# Side-chain replacements in a minibinder against nitroreductase MT1609

The target was nitroreductase MT1609.

Target sequence: MSNFNDQVIADFNANGGQPGGYFEGKPVLLLHAIGAKSGVERTQPLMYLRENDTGPWYVFASYGGAPNNPAWYHNVLAHPDFDISVGDGKTISRLPVRASVVDGEDRDTIYARMASLFPQFADYEKKTTREAIPVIALTPRAA

Starting binder sequence: MTLDEVVQKLTDEDLADIIDFIRDQPGEKISATRGSSLEEKKEAVREFLEKLSSPILDVFKKNFEKVDPASLLNVLLSQ

Computed backbone of the complex, before any changes:
Amino acid sequence: MSNFNDQVIADFNANGGQPGGYFEGKPVLLLHAIGAKSGVERTQPLMYLRENDTGPWYVFASYGGAPNNPAWYHNVLAHPDFDISVGDGKTISRLPVRASVVDGEDRDTIYARMASLFPQFADYEKKTTREAIPVIALTPRAA
Amino acid sequence: MTLDEVVQKLTDEDLADIIDFIRDQPGEKISATRGSSLEEKKEAVREFLEKLSSPILDVFKKNFEKVDPASLLNVLLSQ
């Protein structure tokens, strides 16, 4: 049985940052986060929201609506300076970013926009027993 | 396909791999281990999958026979 994470990454790389299948038509980045304890880089695909060309990429610690935060959330808090890969279907860029937690009304506003575009995010919020699903802003930084 | 039918179709190795994945996640509390009985592993995985939203569970149900189920959960839950 093939590893699905590796399959999505290969698809991302082969298609200018726009993987097919489950991710067809969805905005996907590769998160190159650093393991909180191991210090080793891990690469995984995440959906994102980006509403303008100068703003951050937003990623969502949804965990399918389950009660806990995903491992990558803990990793980016422990090591907030890392890289992402993004693409336009033709060219992939690997960019240095800094992670920060979006708080308060800004978190609520950004989450609501993601949920309006991708309704499964509303279902995650209804299902989870967490007070709120964390929203992380990934802001470009100088390397 | 019902959740019970999904769990019955997962092999002992699939269940063990899913349990290892769940145990590796920060804050997850799961009593079953790779060495637990088949029925203990099935119940533990069933309980975990019940926590997931319907859209995620539907994608899992459609794909778990096509790719490694633990890796599928890993990607789906990273969102």
């Amino acid at each position: 049985m093939s590893n699905f994470n590796d399959q999505v990454i290969a698809d991302f790389n082969a298609n200018g940052g726009q993987p097919g299948g489950y991710f067809e038509g969805k905005p996907v980045l590769l998160l190159h986060a650093i393991g909180a304890k191991s210090g080793v880089e891990r690469t995984q695909p995440l959906m994102y929201l980006r509403e303008n060309d100068t703003g951050p990429w937003y990623v969502f610690a949804s965990y399918g609506g389950a009660p806990n935060n995903p491992a990558w959330y803990h990793n980016v808090l422990a090591h907030p300076d890392f890289d992402i890969s993004v693409g336009d279907g033709k060219t992939i860029s690997r960019l240095p970013v800094r992670a920060s937690v979006v708080d308060g009304e800004d978190r609520d506003t950004i989450y609501a926009r993601m949920a309006s575009l991708f309704p499964q995010f509303a279902d995650y919020e209804k299902k989870t027993t967490r007070e709120a699903i964390p929203v992380i802003a990934l802001t470009p930084r100088a390397a | 396909m019902t959740l019970d039918e999904v769990v019955q179709k997962l092999t002992d190795e699939d269940l063990a791999d899913i349990i290892d994945f769940i145990r590796d996640q920060p804050g997850e509390k799961i009593s079953a281990t790779r060495g637990s009985s088949l029925e203990e592993k099935k119940e533990a995985v069933r309980e975990f999958l019940e926590k997931l939203s319907s859209p995620i569970l539907d994608v899992f149900k459609k794909n778990f026979e096509k790719v490694d189920p633990a890796s599928l959960l890993n990607v789906l839950l990273s969102q």

All structures here were predicted, and all binding outcomes were computed from them rather than measured.

## Step 1: p.Pro55Asp

Binder Pro55, in helix 4, lay against target Gln120 and Asp123. Its replacement with aspartate came out ahead of the starting design in the prediction and became the baseline. Asp55 touched target Tyr124 and hydrogen-bonded to it, which may explain the gain, although neighbouring backbone bonds also rearranged.

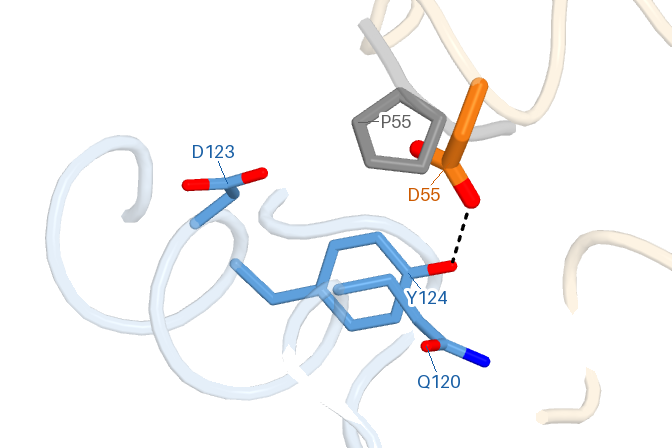
Binder p.Pro55Asp beside target Gln120, Asp123 and Tyr124, with the old side chain gray, the new one orange and target residues blue. In every panel, a dashed line is a polar contact in that particular model; the text counts only contacts that most of the models share.

## Step 2: p.Ser53Ala and p.Val75Thr

Binder loop residue Ser53 touched target Tyr124, while Val75 in helix 5 sat against target Phe4, Asn5 and Phe23. The double replacement scored below the baseline and was dropped. Ala53 still met Tyr124, and Thr75 kept both phenylalanine contacts while hydrogen-bonding to Asn5. A hydroxyl may be poorly suited to this aromatic patch, but neither replacement was tested alone.

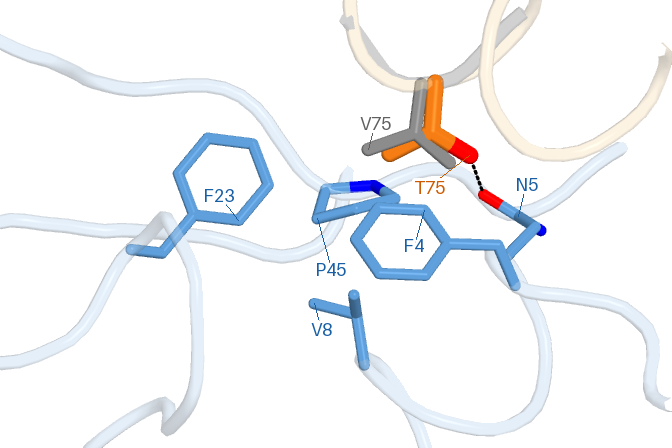
Binder p.Val75Thr among target Phe4, Asn5, Val8, Phe23 and Pro45.

## Step 3: p.Ser71Asp

Ser71, in binder helix 5, contacted target Asn3 and hydrogen-bonded to the backbone of target Phe4. Aspartate here was predicted to diminish binding sharply, so serine stayed. The variant could not be placed reliably on the target, leaving no contacts to explain the loss.

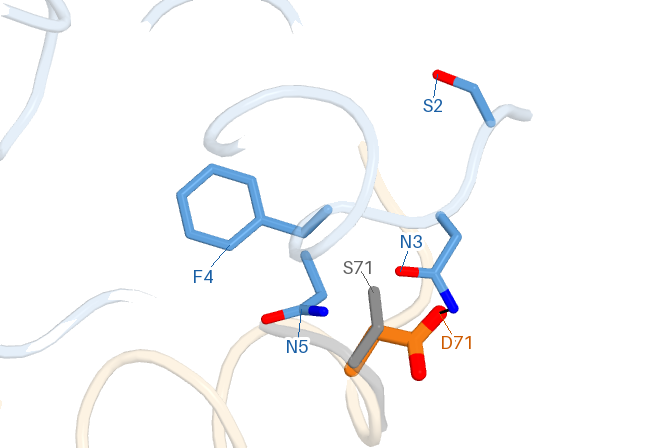
Binder p.Ser71Asp near target Ser2, Asn3, Phe4 and Asn5.

## Step 4: p.Leu52Glu

Binder Leu52, in a loop, only grazed target Lys127. The glutamate variant came out behind in the prediction and was set aside. Glu52 did form a salt bridge with Lys127, but such a pair may not repay the cost of shedding water or of losing leucine's hydrophobic bulk.

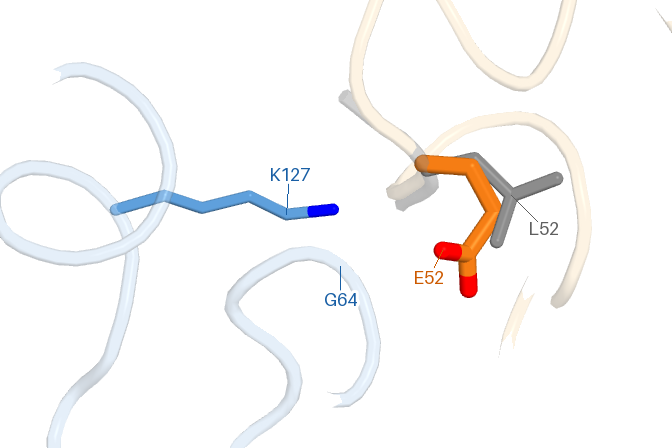
Binder p.Leu52Glu with target Gly64 and Lys127.

## Step 5: p.Leu77Phe and p.Ser78Ala

In binder helix 5, Leu77 rested on target Tyr63 and shared a backbone hydrogen bond with it. In the starting model, its neighbour Ser78 hydrogen-bonded to target Gln44 and, through its backbone, to Trp72. Together the replacements scored far below the baseline and were discarded.

Phe77 still touched Tyr63 but lacked the backbone bond, and Ala78 kept only the Trp72 bond. Binder Pro26 also lost contact with target His74. The missing hydrogen bonds probably contributed, though the cost could not be divided between the replacements.

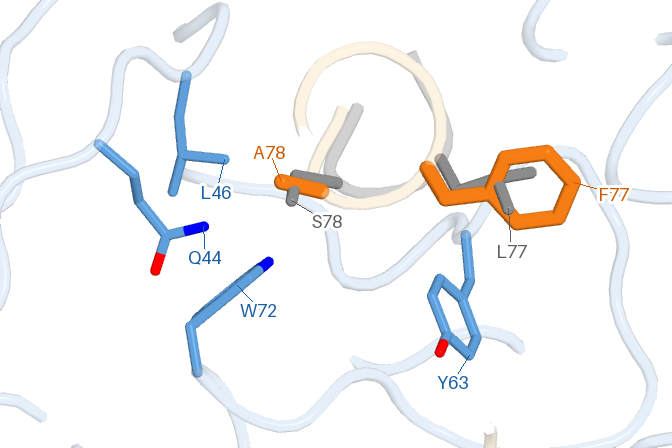
Binder p.Leu77Phe and p.Ser78Ala beside target Gln44, Leu46, Tyr63 and Trp72.

## Step 6: p.Pro26Met

Pro26, in binder helix 2, leaned on target Ala71 and His74. Methionine was predicted to boost binding and joined Asp55 in the baseline.

Met26 lay against target Tyr63 and Ala66 and made a backbone-to-backbone hydrogen bond with Asn68. Nearby, binder Phe21 gained contact with Tyr63, the backbone of binder Gln25 bonded to Asn68, and binder Glu28 reached Ala66. Unlike proline, methionine has a backbone NH and a flexible side chain, which plausibly improved the fit to this target loop. The gain came despite lost contacts with target Tyr124 and Lys127, including the hydrogen bond from Asp55.

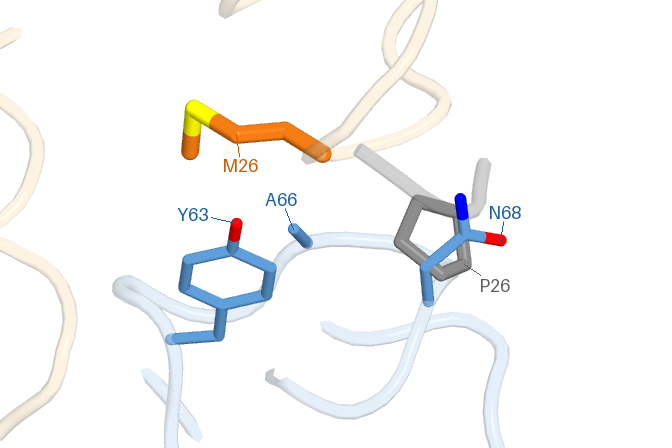
Binder p.Pro26Met with target Tyr63, Ala66 and Asn68, the old binder superimposed on the new pose.

## Step 7: p.Asp68Gln

Binder loop residue Asp68 touched target Met1 and paired its backbone with that of target Ser2. With glutamine, the design fell far behind in the prediction and was not kept. No dependable binding arrangement emerged. Since glutamine could offer the same backbone bond, aspartate's charge or shorter length may have mattered, perhaps by stabilizing the start of helix 5.

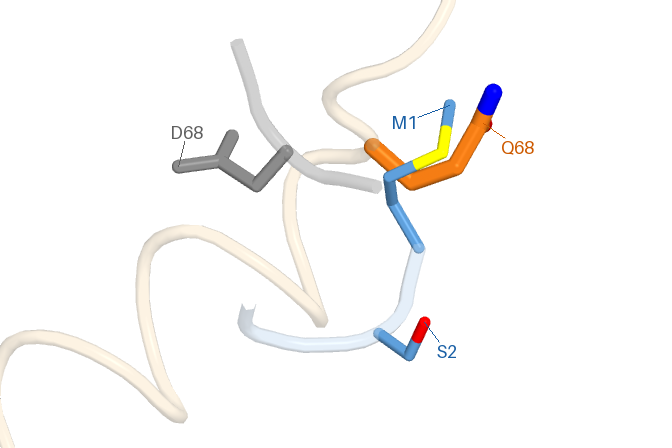
Binder p.Asp68Gln near target Met1 and Ser2, the variant superimposed on the earlier pose.

## Step 8: p.Phe21Gly

Phe21, in binder helix 2, lay against target Tyr63. Glycine scored below the baseline, and phenylalanine remained. Gly21 made no persistent target contact, and binder Gln25 and Met26 lost their backbone bonds to target Asn68, although Gln25 found new contacts at target Tyr63 and Ala71. The ring probably helped position helix 2, which glycine may also have loosened.

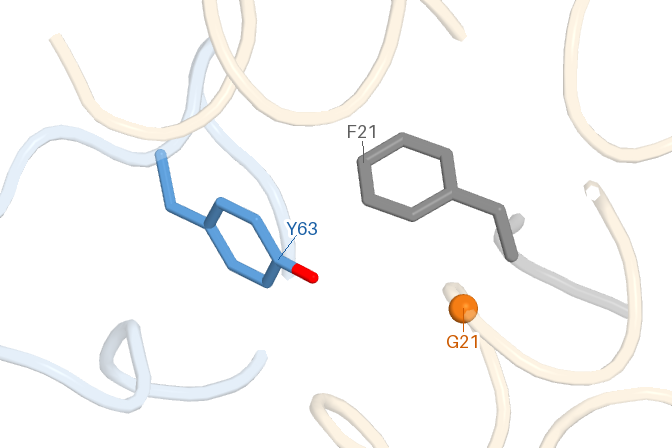
Binder p.Phe21Gly beside target Tyr63.

## Step 9: p.Gly27Met and p.Asp55Pro

Binder loop residue Gly27 brushed target Pro67 and Asn68, while Asp55 by now had no consistent target partner. The pair of replacements was predicted to diminish binding greatly and was rejected. The modelled complex was too uncertain to interpret. Either losing glycine's flexibility or restoring proline could have been responsible.

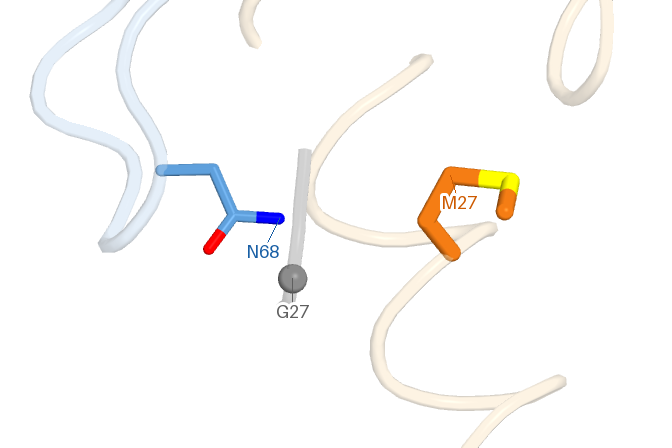
Binder p.Gly27Met near target Asn68, the variant superimposed on the earlier pose.

## Step 10: p.Ser71Ala

Binder Ser71 still hydrogen-bonded to the backbone of target Phe4. Alanine came out far behind in the prediction, leaving the baseline unchanged. No reliable pose was found. A methyl side chain cannot hydrogen-bond, so the replacement may have removed an anchor to the target's N-terminal segment.

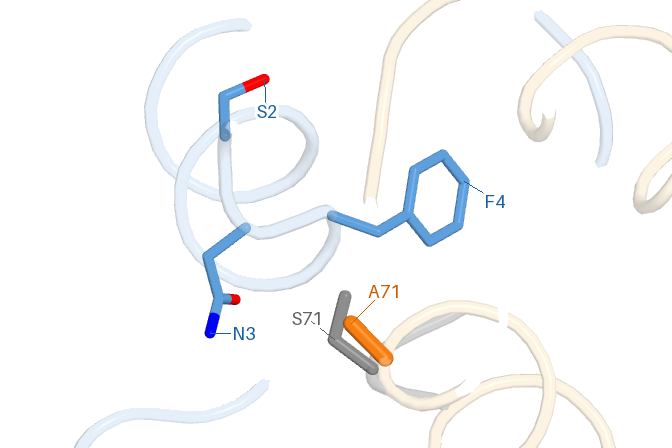
Binder p.Ser71Ala with target Ser2, Asn3 and Phe4, the variant superimposed on the earlier pose.

## Step 11: p.Gly27Ser

Binder Gly27, in slight contact with target Pro67 and Asn68, was this time replaced alone. The serine variant scored far below the baseline and was dropped. Its placement on the target was unresolved. That even a small side chain was so costly suggested that the loop needed a backbone conformation, or a close approach, most accessible to glycine.

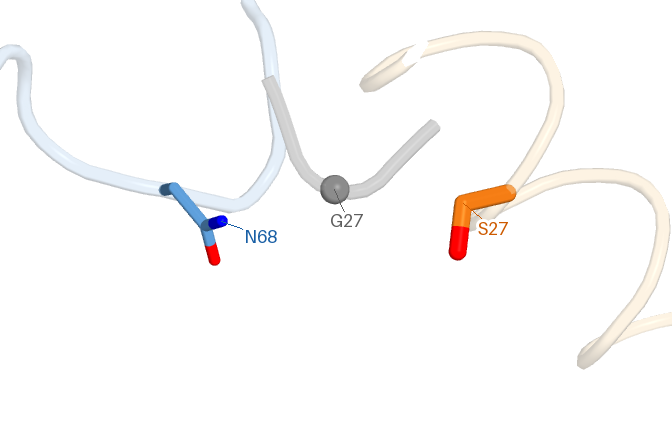
Binder p.Gly27Ser near target Asn68, the variant superimposed on the earlier pose.

## Step 12: p.Ser71Asp and p.Leu72Met

In binder helix 5, Ser71 bonded to the backbone of target Phe4, and Leu72 packed against the same residue. The combination came out ahead in the prediction, and both replacements entered the baseline.

Asp71 touched target Asn3 and hydrogen-bonded to the backbones of Phe4 and Asn5, while Met72 stayed on Phe4. Binder Asn74 gained a hydrogen bond to target Tyr63, and binder Leu76 reached Phe4. A carboxylate suits the free NH groups at the start of a helix, where Phe4 and Asn5 sit. However, p.Ser71Asp alone had scored far below the baseline in step 3. Its effect therefore appeared to depend on context, whether Met72, the intervening Met26 or both.

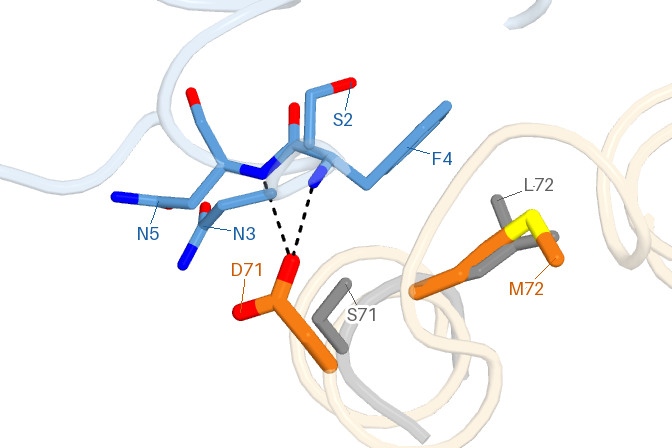
Binder p.Ser71Asp and p.Leu72Met beside target Ser2, Asn3, Phe4 and Asn5.

## Step 13: p.Ser78Phe

Binder Ser78, at the end of helix 5, bonded through its backbone to target Trp72. Phenylalanine was predicted to diminish binding severely and was not retained. Yet the ring touched target Gln44, Leu46, Tyr63, Pro70 and Trp72. The backbone bond was absent, suggesting that the added bulk displaced the helix end at a cost the wider contact could not offset.

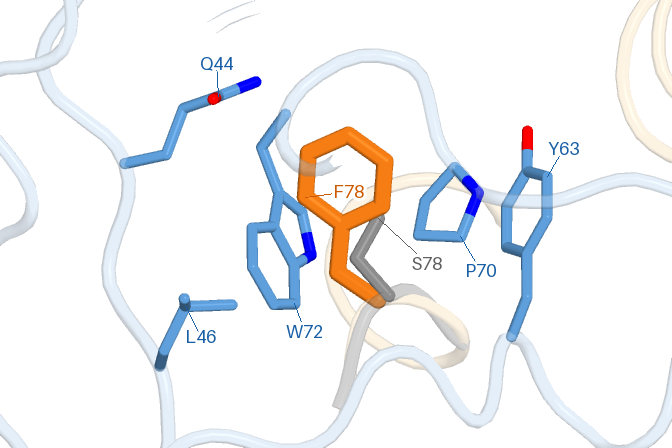
Binder p.Ser78Phe among target Gln44, Leu46, Tyr63, Pro70 and Trp72.

## Step 14: p.Met26Leu and p.Asp71Ser

Binder Met26 engaged target Tyr63, Ala66 and Asn68, and binder Asp71 engaged target Asn3, Phe4 and Asn5. The variant scored about level with the baseline, which was kept.

Leu26 reproduced methionine's contacts, including the backbone bond. Ser71 only skimmed Asn3 and Phe4, while binder Lys66 gained a backbone bond to target Ser2 and binder Glu28 left Ala66. Neither Met26 nor Asp71 seemed uniquely required here, although opposing effects could have cancelled.

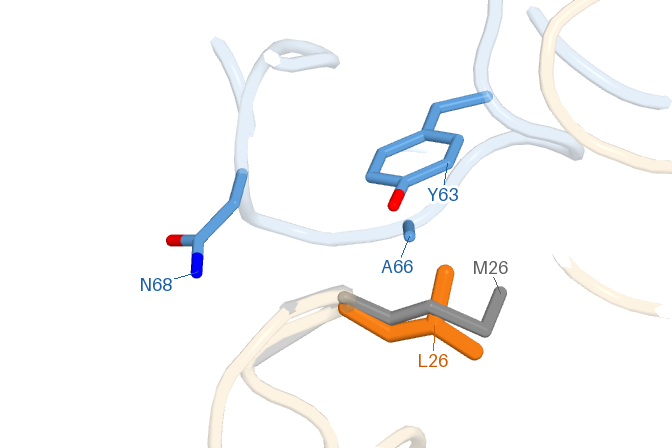
Binder p.Met26Leu with target Tyr63, Ala66 and Asn68.

## Step 15: p.Phe21Met

Binder Phe21, resting on target Tyr63, was replaced with methionine. The prediction put this variant far behind, so it was discarded. Met21 scarcely reached Tyr63, binder Gln25 lost its bond to target Asn68, and binder Gln79 lost its packing against target Met47. As with glycine, removing the ring apparently unsettled helix 2, but the contacts did not explain why methionine cost more.

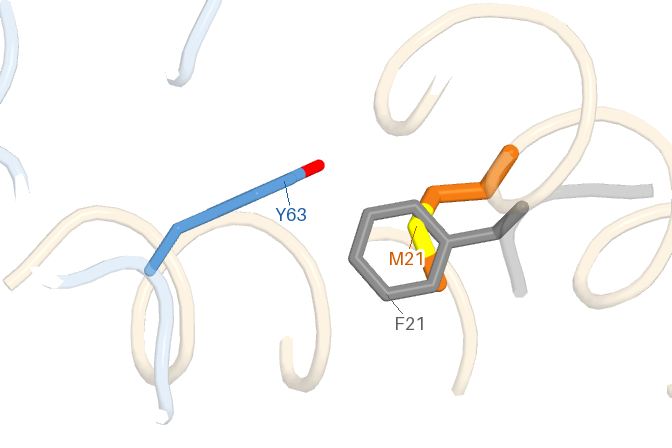
Binder p.Phe21Met beside target Tyr63.

## Step 16: p.Asp55Tyr

Asp55, in binder helix 4, now made only marginal contact with target Tyr22. Tyrosine scored far below the baseline and was not adopted. The model offered no trustworthy pose, so crowding by the large ring remained only a possible cause.

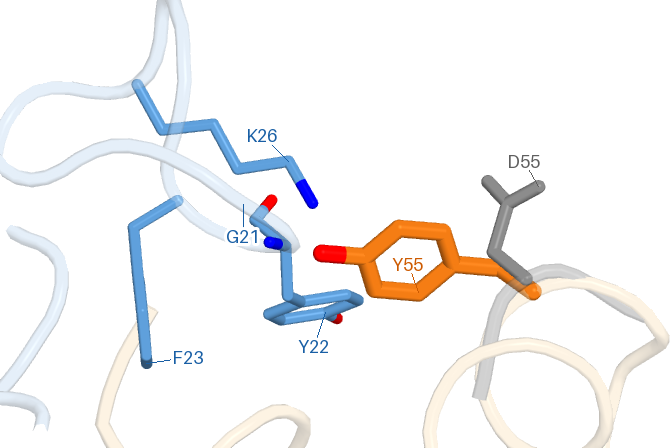
Binder p.Asp55Tyr near target Gly21, Tyr22, Phe23 and Lys26, the variant superimposed on the earlier pose.

## The design with p.Pro26Met, p.Pro55Asp, p.Ser71Asp and p.Leu72Met

The best design was the one from step 12. It scored far above the starting binder, and its interface was predicted with confidence.

Final binder sequence: MTLDEVVQKLTDEDLADIIDFIRDQMGEKISATRGSSLEEKKEAVREFLEKLSSDILDVFKKNFEKVDPADMLNVLLSQ

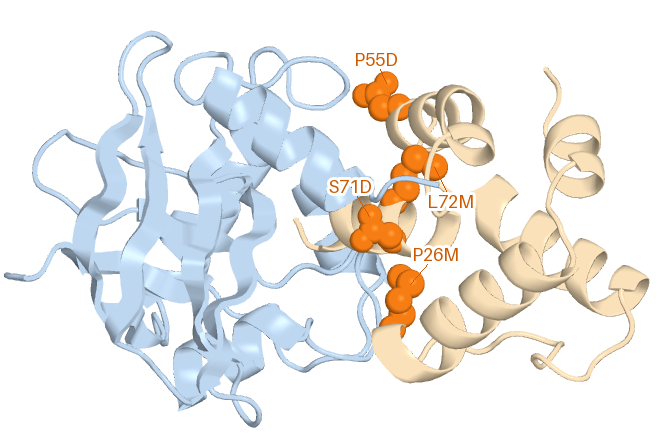
The final complex, with the target pale blue, the binder pale orange and side chains that differ from the start as orange spheres.

The predictions favored a binder that held two target regions together. At the target's Tyr63 to Asn68 loop, they favored phenylalanine at binder position 21, glycine at 27, and methionine or probably leucine rather than proline at 26. Binder Leu77, Ser78 and Gln79 added backbone hydrogen bonds in and around this loop, with serine preferred to a bulky ring at 78.

At the target's N-terminus and its aromatic patch of Phe4, Tyr22 and Phe23, the favored design presented hydrophobic side chains at binder positions 56, 59, 67, 72, 75 and 76, most of them never varied. The predictions also favored aspartate at 68 and a short hydrogen-bonding side chain at 71, either serine or, alongside Met26 and Met72, aspartate. At 55, aspartate was preferred to proline and tyrosine despite little final contact.

The predictions argued against removing the Phe21 ring, adding a side chain at 27 or placing alanine at 71. Nor was an added contact enough in itself, since variants with a new salt bridge, a new hydrogen bond or broader packing all scored below their baselines.